# Shaping a minibinder against RibT

The target is RibT, a riboflavin biosynthesis acetyltransferase from Fructobacillus; the sequence shown may be one domain of it.

Target sequence: MLIPTRPDDEKIVMGLFSLVPELKDLSHLKQVLDLYEQPNFQLFFWQPDQLDSINGLLGFERYRDKVLIVRHLILTPGAPKKATHAQMLTDLQEFYPNMTIMGTLETQTYIDKWRKHYTKPKSYN

Starting minibinder, 64 residues: MPSEEDAKEILKMGNDYMFQLRKLKEAEEGGDTPEQKKEINAQKEVVAEKKEEFYEKLDEYLSQ

In silico complex, binder last:
Amino acid sequence: MLIPTRPDDEKIVMGLFSLVPELKDLSHLKQVLDLYEQPNFQLFFWQPDQLDSINGLLGFERYRDKVLIVRHLILTPGAPKKATHAQMLTDLQEFYPNMTIMGTLETQTYIDKWRKHYTKPKSYN
Amino acid sequence: MPSEEDAKEILKMGNDYMFQLRKLKEAEEGGDTPEQKKEINAQKEVVAEKKEEFYEKLDEYLSQ
Repeated sequence: MLIPTRPDDEKIVMGLFSLVPELKDLSHLKQVLDLYEQPNFQLFFWQPDQLDSINGLLGFERYRDKVLIVRHLILTPGAPKKATHAQMLTDLQEFYPNMTIMGTLETQTYIDKWRKHYTKPKSYN
Repeated sequence: MPSEEDAKEILKMGNDYMFQLRKLKEAEEGGDTPEQKKEINAQKEVVAEKKEEFYEKLDEYLSQ
């Protein structure tokens, strides 16, 4: 399930971004945080269900109300096995059912893997 | 969905834009001598070009 981040969540957000090796550099991390302050950029926390804790961070750009550009797709190392990048993308697509998901050079591999299986009925998610 | 070739081109243009933006931020942190200011201004122009190319390509795709 996706949970919009709030301004008060900045420490948690920074902690999750620091799981990406290149974002351990504070200068790069500040650049990414500035990116998500722009109007069409969003950060959602992710967790498998309402009884779980936050296990992930999903960062994306909405473009023309037609495309979601997934820029960050992060899971914590201690996340349960049911916590997958594919489940995060399924939740994103269901949150924006009329938009097309695309990635970046860094995330597109996860999008491609997810898309191969998403056309199946949701009864087994 | 874009064709495979269009998808690769869009991803490449987006990466080029973000790469040049990172270079600009690094140059802005290095100081402000006249030589560094000249480099920063040149890099700003490269970033603007790459940003325009990327979003124009997205707009072309979305207008189809």

The site on RibT spans strands carrying Glu61, Tyr63, Val67, Ile69 and Met102, loops carrying Arg64, Thr104 and Leu105, and flanking helices. The binder presents two helices to this surface. All structures and binding outcomes here are computed predictions, with nothing measured experimentally. Each trial replaces one or more binder residues in the best design so far and is judged against that design.

## The Leu105 loop and the strand surface

Trial 1 makes the replacement N15G in the binder's first helix, where Asn15 rests against target Leu105. The change is predicted to be advantageous and is carried forward. Gly15 hardly reaches Leu105, so the benefit may come from removing a polar amide beside a hydrophobic side chain.

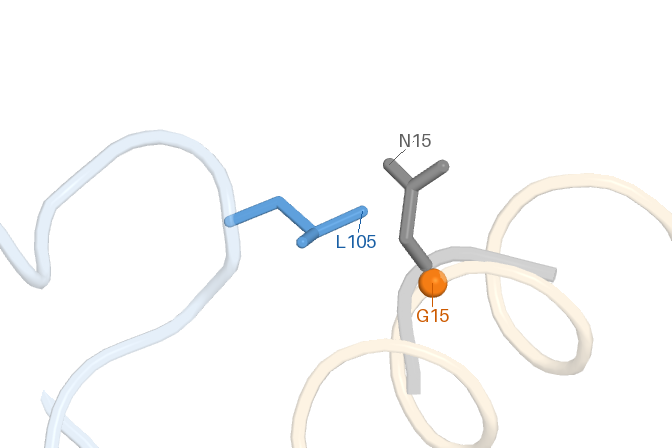
N15G beside target Leu105, with the old side chain gray, the new one orange and target residues blue. Each close-up shows one of several predicted models, with close polar atoms joined by dashes; the description keeps to bonds found in a majority of the models.

Trial 2 tests D59L in the second helix. Binder Asp59 lies against target Tyr63, hydrogen-bonds to it and forms a salt bridge with target Arg64. The replacement is predicted to be very damaging. No reliable binding arrangement emerges, plausibly because leucine can supply neither polar interaction.

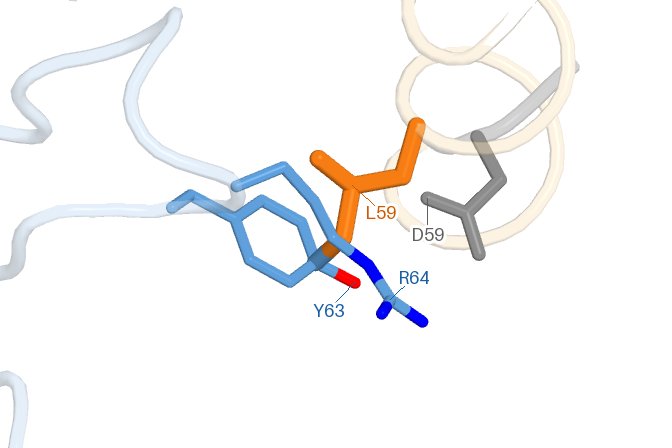
D59L with target Tyr63 and Arg64.

In trial 3, Y55I replaces a second-helix tyrosine that contacts target Glu61 and Tyr63 and hydrogen-bonds to the glutamate. This is computed to be strongly unfavorable, and the binder's placement becomes uncertain. Isoleucine lacks both the ring and the hydroxyl, and either loss could matter.

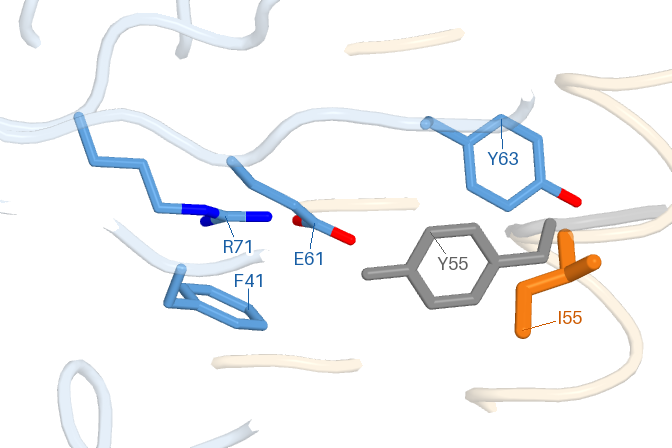
Y55I with target Phe41, Glu61, Tyr63 and Arg71.

Binder Ile10, on the first helix, only grazes target Met102. Trial 4 introduces I10W, which is predicted to be harmful. Tryptophan does settle against target Ile69 and Met102, so added contact is no guarantee of improvement; its bulk may be awkward to accommodate.

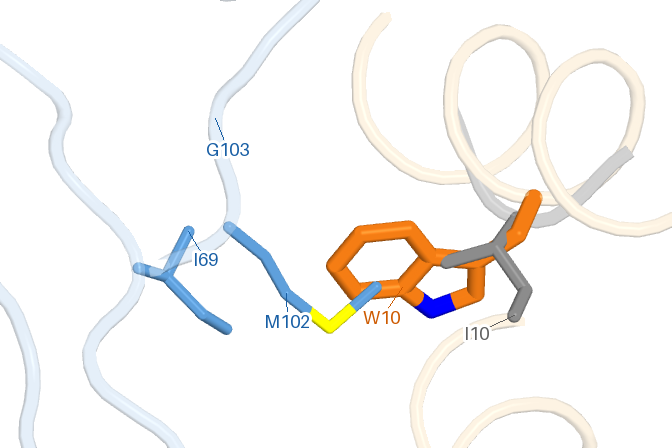
I10W with target Ile69, Met102 and Gly103.

Trial 5 makes L62V near the end of the second helix, where Leu62 meets target Tyr63, Lys66 and Val67. The result is computed to be unfavorable. Valine keeps the latter two contacts and adds a backbone hydrogen bond to Lys66, while binder Ile10 and Tyr61 gain contact with target Met102 and Val67, respectively. The shorter side chain's loss of Tyr63 may outweigh these gains.

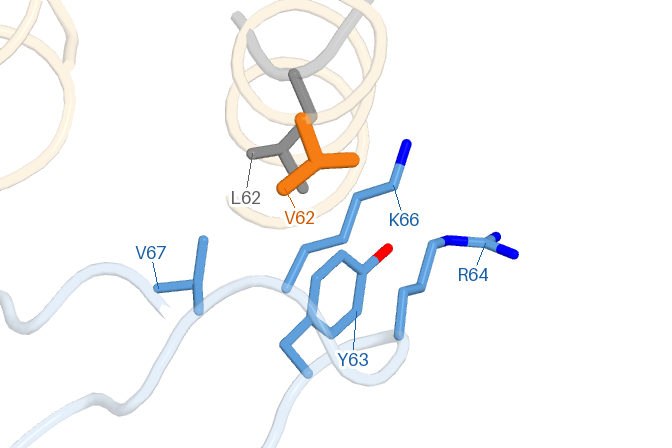
L62V with target Tyr63, Arg64, Lys66 and Val67.

Trial 6, D59V, returns to the aspartate that pairs with target Tyr63 and Arg64. Valine is predicted to be very harmful, leaving no dependable model of the complex. As with leucine, the missing carboxylate is the likely cause.

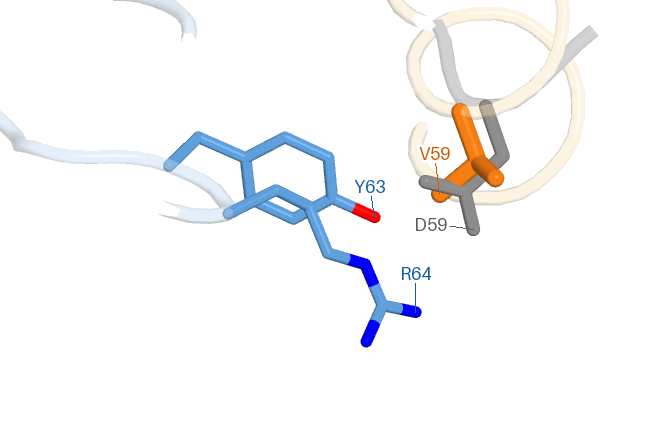
D59V with target Tyr63 and Arg64.

Trial 7 combines Y55Q and L62I, replacing the tyrosine on target Glu61 and Tyr63 and the leucine on target Tyr63, Lys66 and Val67. Together they are predicted to be severely damaging, and the binder finds no clear position. Loss of the tyrosine would fit trial 3, but the two effects cannot be separated here.

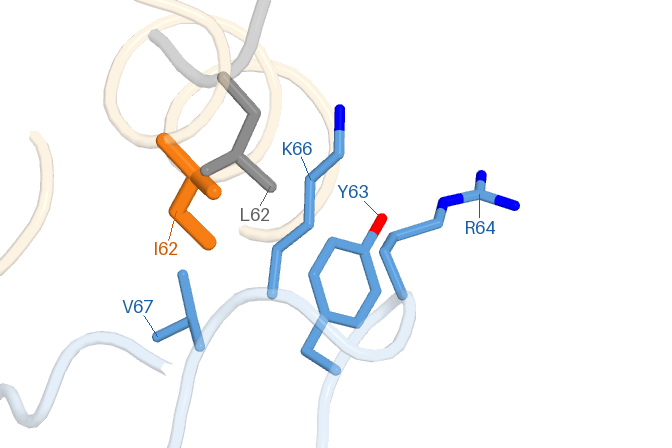
L62I with target Tyr63, Arg64, Lys66 and Val67.

## Around target Gln31, Thr104 and Arg64

In trial 8, R22E reverses the charge of a first-helix arginine that just brushes target Gln31. It is computed to be highly unfavorable, with no trustworthy placement of the binder. So faint an original contact does not explain so large an effect.

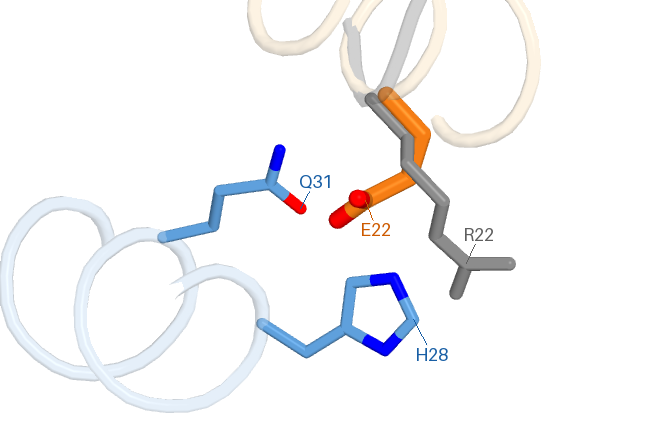
R22E with target His28 and Gln31.

Binder Leu11, also on the first helix, nestles among target Thr104, Leu105 and Gln108. Trial 9 tests L11H, which is predicted to be very damaging. The bound arrangement becomes uncertain, perhaps because a flat, polar ring fits poorly where an aliphatic side chain sat.

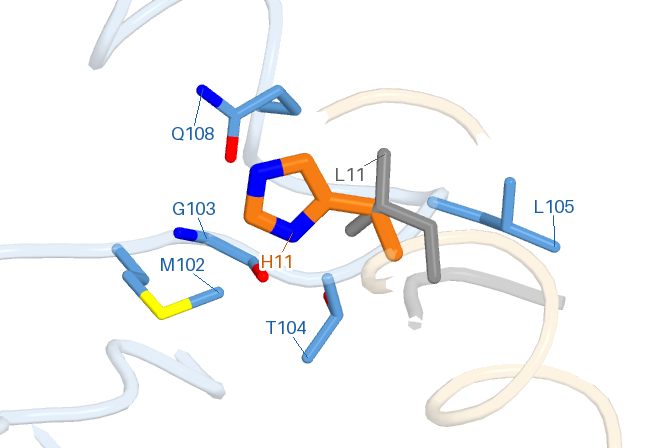
L11H with target Met102, Gly103, Thor104, Leu105 and Gln108.

Trial 10 tries D59H at the aspartate bonded to target Tyr63 and Arg64. Histidine is predicted to be severely harmful and yields no convincing complex. It can form hydrogen bonds but, like leucine and valine, carries no negative charge, suggesting that pairing with Arg64 matters.

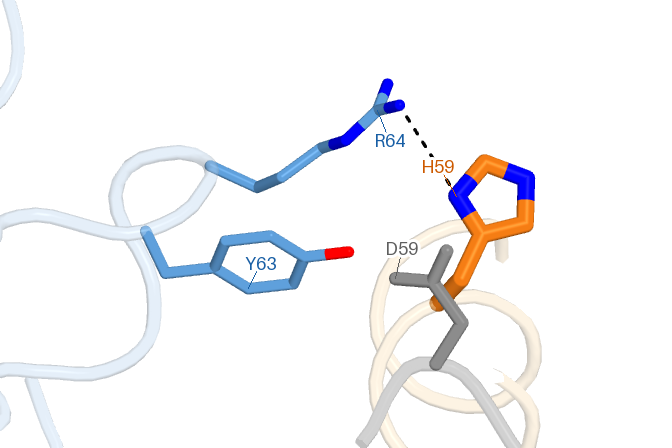
D59H with target Tyr63 and Arg64.

## The middle of the interface and its surroundings

Trial 11 makes G14D at a first-helix glycine with no consistent target contact. The replacement is predicted to be highly advantageous and joins N15G in the best design so far. Asp14 forms a salt bridge with target Arg71, on a strand. Farther along, binder Arg22 gains contact with target His28, and binder Lys25 forms a salt bridge with target Asp34. The Arg71 pairing probably helps seat the whole helix.

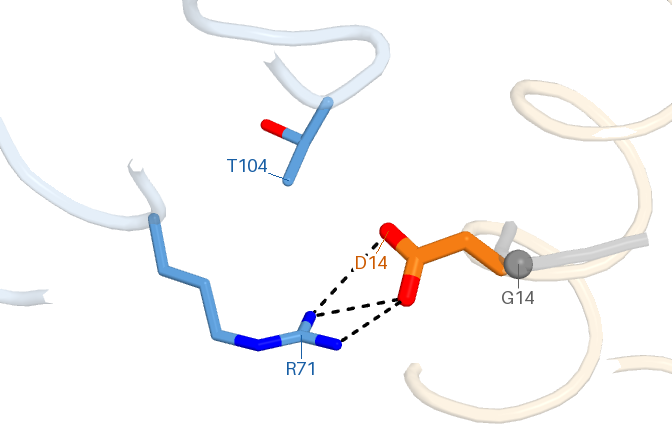
G14D with target Arg71 and Thr104.

In trial 12, I10L replaces the isoleucine at the edge of target Met102. Leucine is predicted to be tolerated, without a gain, and is not kept. Its contact is equally faint, as seems reasonable for a side chain of the same size.

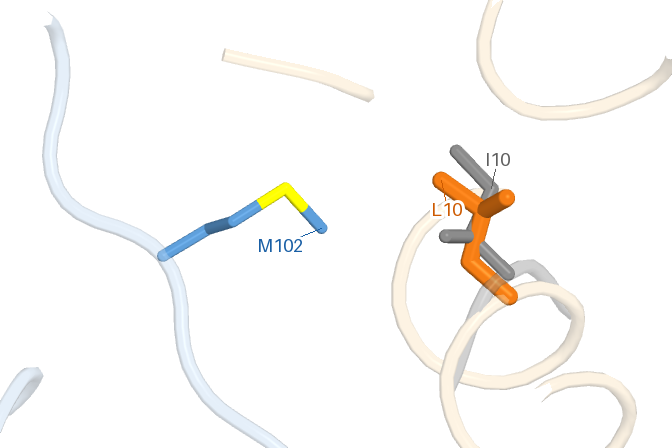
I10L with target Met102.

Trial 13 tests V46I at a second-helix valine that has no regular partner on RibT. It is predicted to be harmless but no better, so valine stays. Isoleucine makes no lasting contact either, which probably explains the indifference.

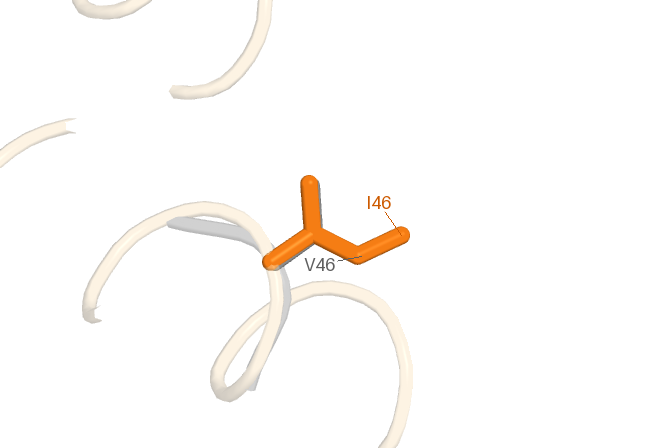
V46I, with no target residue close enough to be drawn.

Binder Met18, on the first helix, leans on target Leu35. Trial 14 introduces M18K, computed to be strongly unfavorable. The binder can no longer be placed reliably; a likely reason is that lysine brings a charge into a hydrophobic contact.

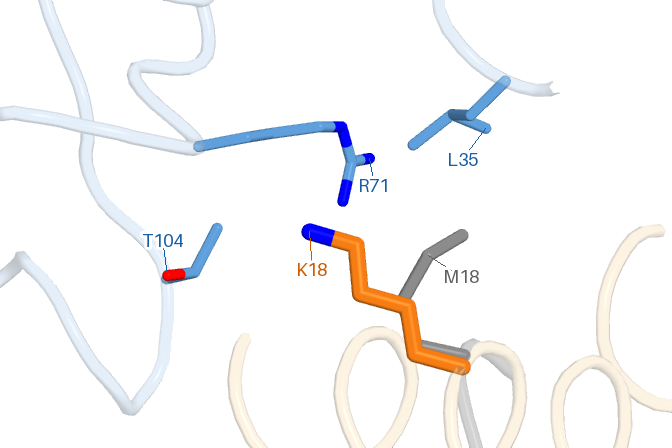
M18K with target Leu35, Arg71 and Thr104.

Trial 15, D14F, replaces the aspartate paired with target Arg71. The change is predicted to be very harmful, and no well-defined complex results. Phenylalanine cannot make the salt bridge, but since glycine allowed a bound arrangement without it, the ring's bulk probably contributes too.

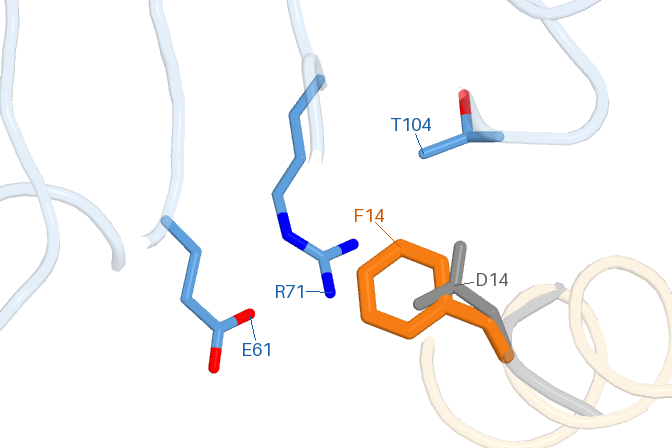
D14F with target Glu61, Arg71 and Thr104.

## The edges of the interface

Trial 16 pairs A7L with L62I. Binder Ala7, early in the first helix, has no persistent contact, while binder Leu62 now touches target Tyr63, Arg64, Lys66 and Val67. The pair is predicted to be helpful, and both replacements are carried forward. Leu7 reaches target Gln108, and Ile62 keeps the same partners as leucine. The added contact may help, although neither replacement is tested alone.

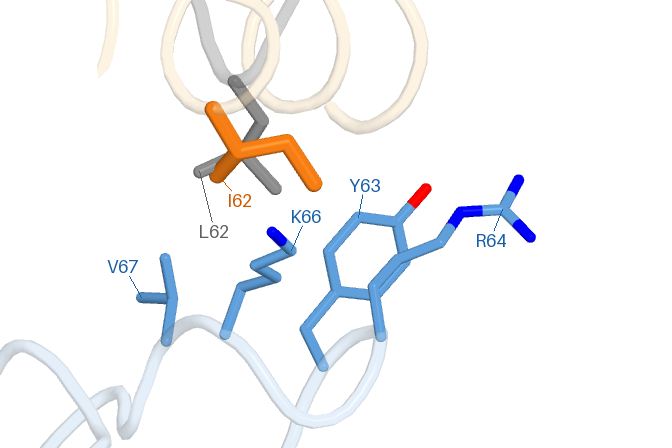
L62I with target Tyr63, Arg64, Lys66 and Val67.

In trial 17, I62D replaces the isoleucine lying across target Tyr63, Arg64, Lys66 and Val67. Aspartate is predicted to be damaging. Only the Lys66 contact remains. Despite the positive charges nearby, this position seems to need nonpolar reach, consistent with the earlier valine result.

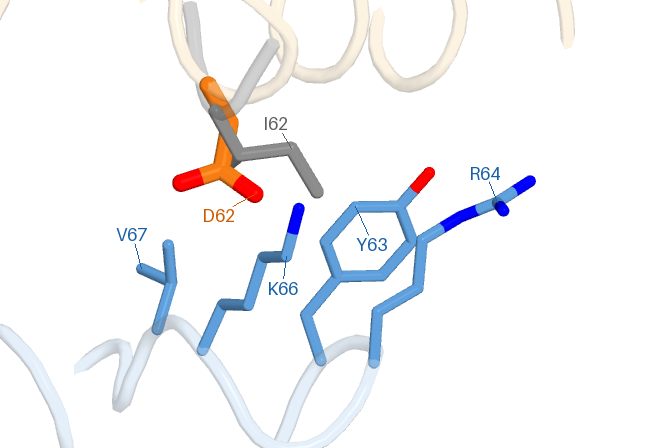
I62D with target Tyr63, Arg64, Lys66 and Val67.

Trial 18 makes E29D, shortening a first-helix glutamate that hydrogen-bonds to target Ser27. This is computed to be neutral and is not adopted. Aspartate loses the bond and only skims the serine, suggesting that the bond contributes little.

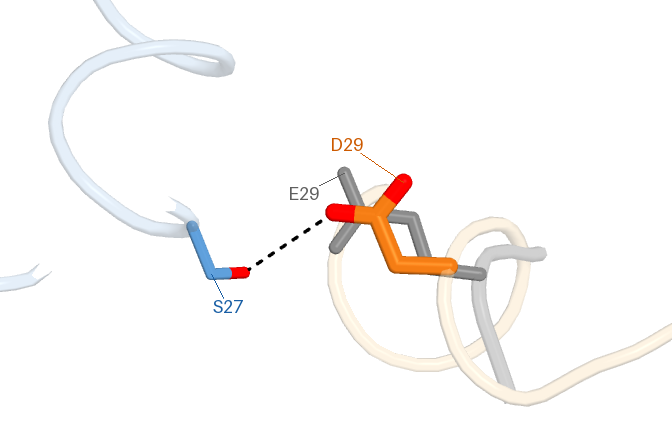
E29D with target Ser27.

Trial 19 applies I10L to the updated design, where binder Ile10 still scarcely meets target Met102. It is predicted to be tolerated, with no advantage, and isoleucine stays. Leucine now sits more fully against Met102, but that contact apparently adds little.

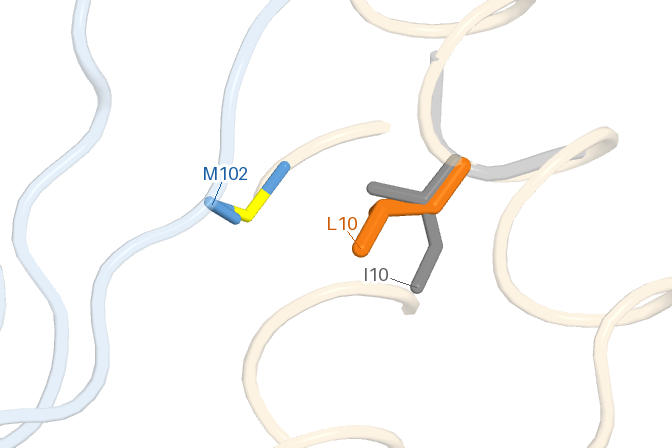
I10L beside target Met102.

## The interface as a whole

The best design overall carries A7L, G14D, N15G and L62I. It is computed to be far more favorable than the start, and its interface is predicted with confidence.

Final sequence: MPSEEDLKEILKMDGDYMFQLRKLKEAEEGGDTPEQKKEINAQKEVVAEKKEEFYEKLDEYISQ

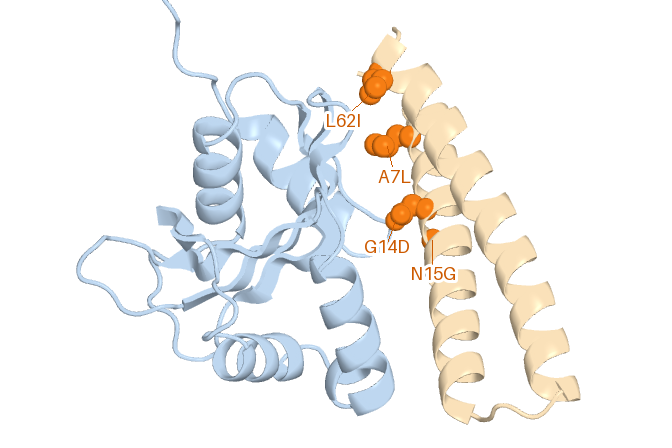
The final complex, with the target pale blue, the binder pale orange and side chains that differ from the start as orange spheres.

The predictions favor a binder with two acidic anchors: Asp14 facing target Arg71, and Asp59 facing target Tyr63 and Arg64. They also favor Tyr55, with its ring and hydroxyl, against target Glu61 and Tyr63. Nonpolar side chains complete the core: Leu11 on the target's Leu105 loop, Met18 on target Leu35, and leucine or isoleucine at binder position 62. Binder Phe54 and Leu58 contact target Ile69 and Tyr63, respectively, but are untested.

Elsewhere on the binder, the predictions prefer glycine to asparagine at 15 and arginine to glutamate at 22, and support Leu7 in combination with Ile62. Conservative replacements at 10, 29 and 46 make little difference. The changes they argue against are removing either acidic anchor or Tyr55, putting polar or charged groups at 11, 18 or 62, shortening the side chain at 62, and placing a bulky ring at 10 or 14.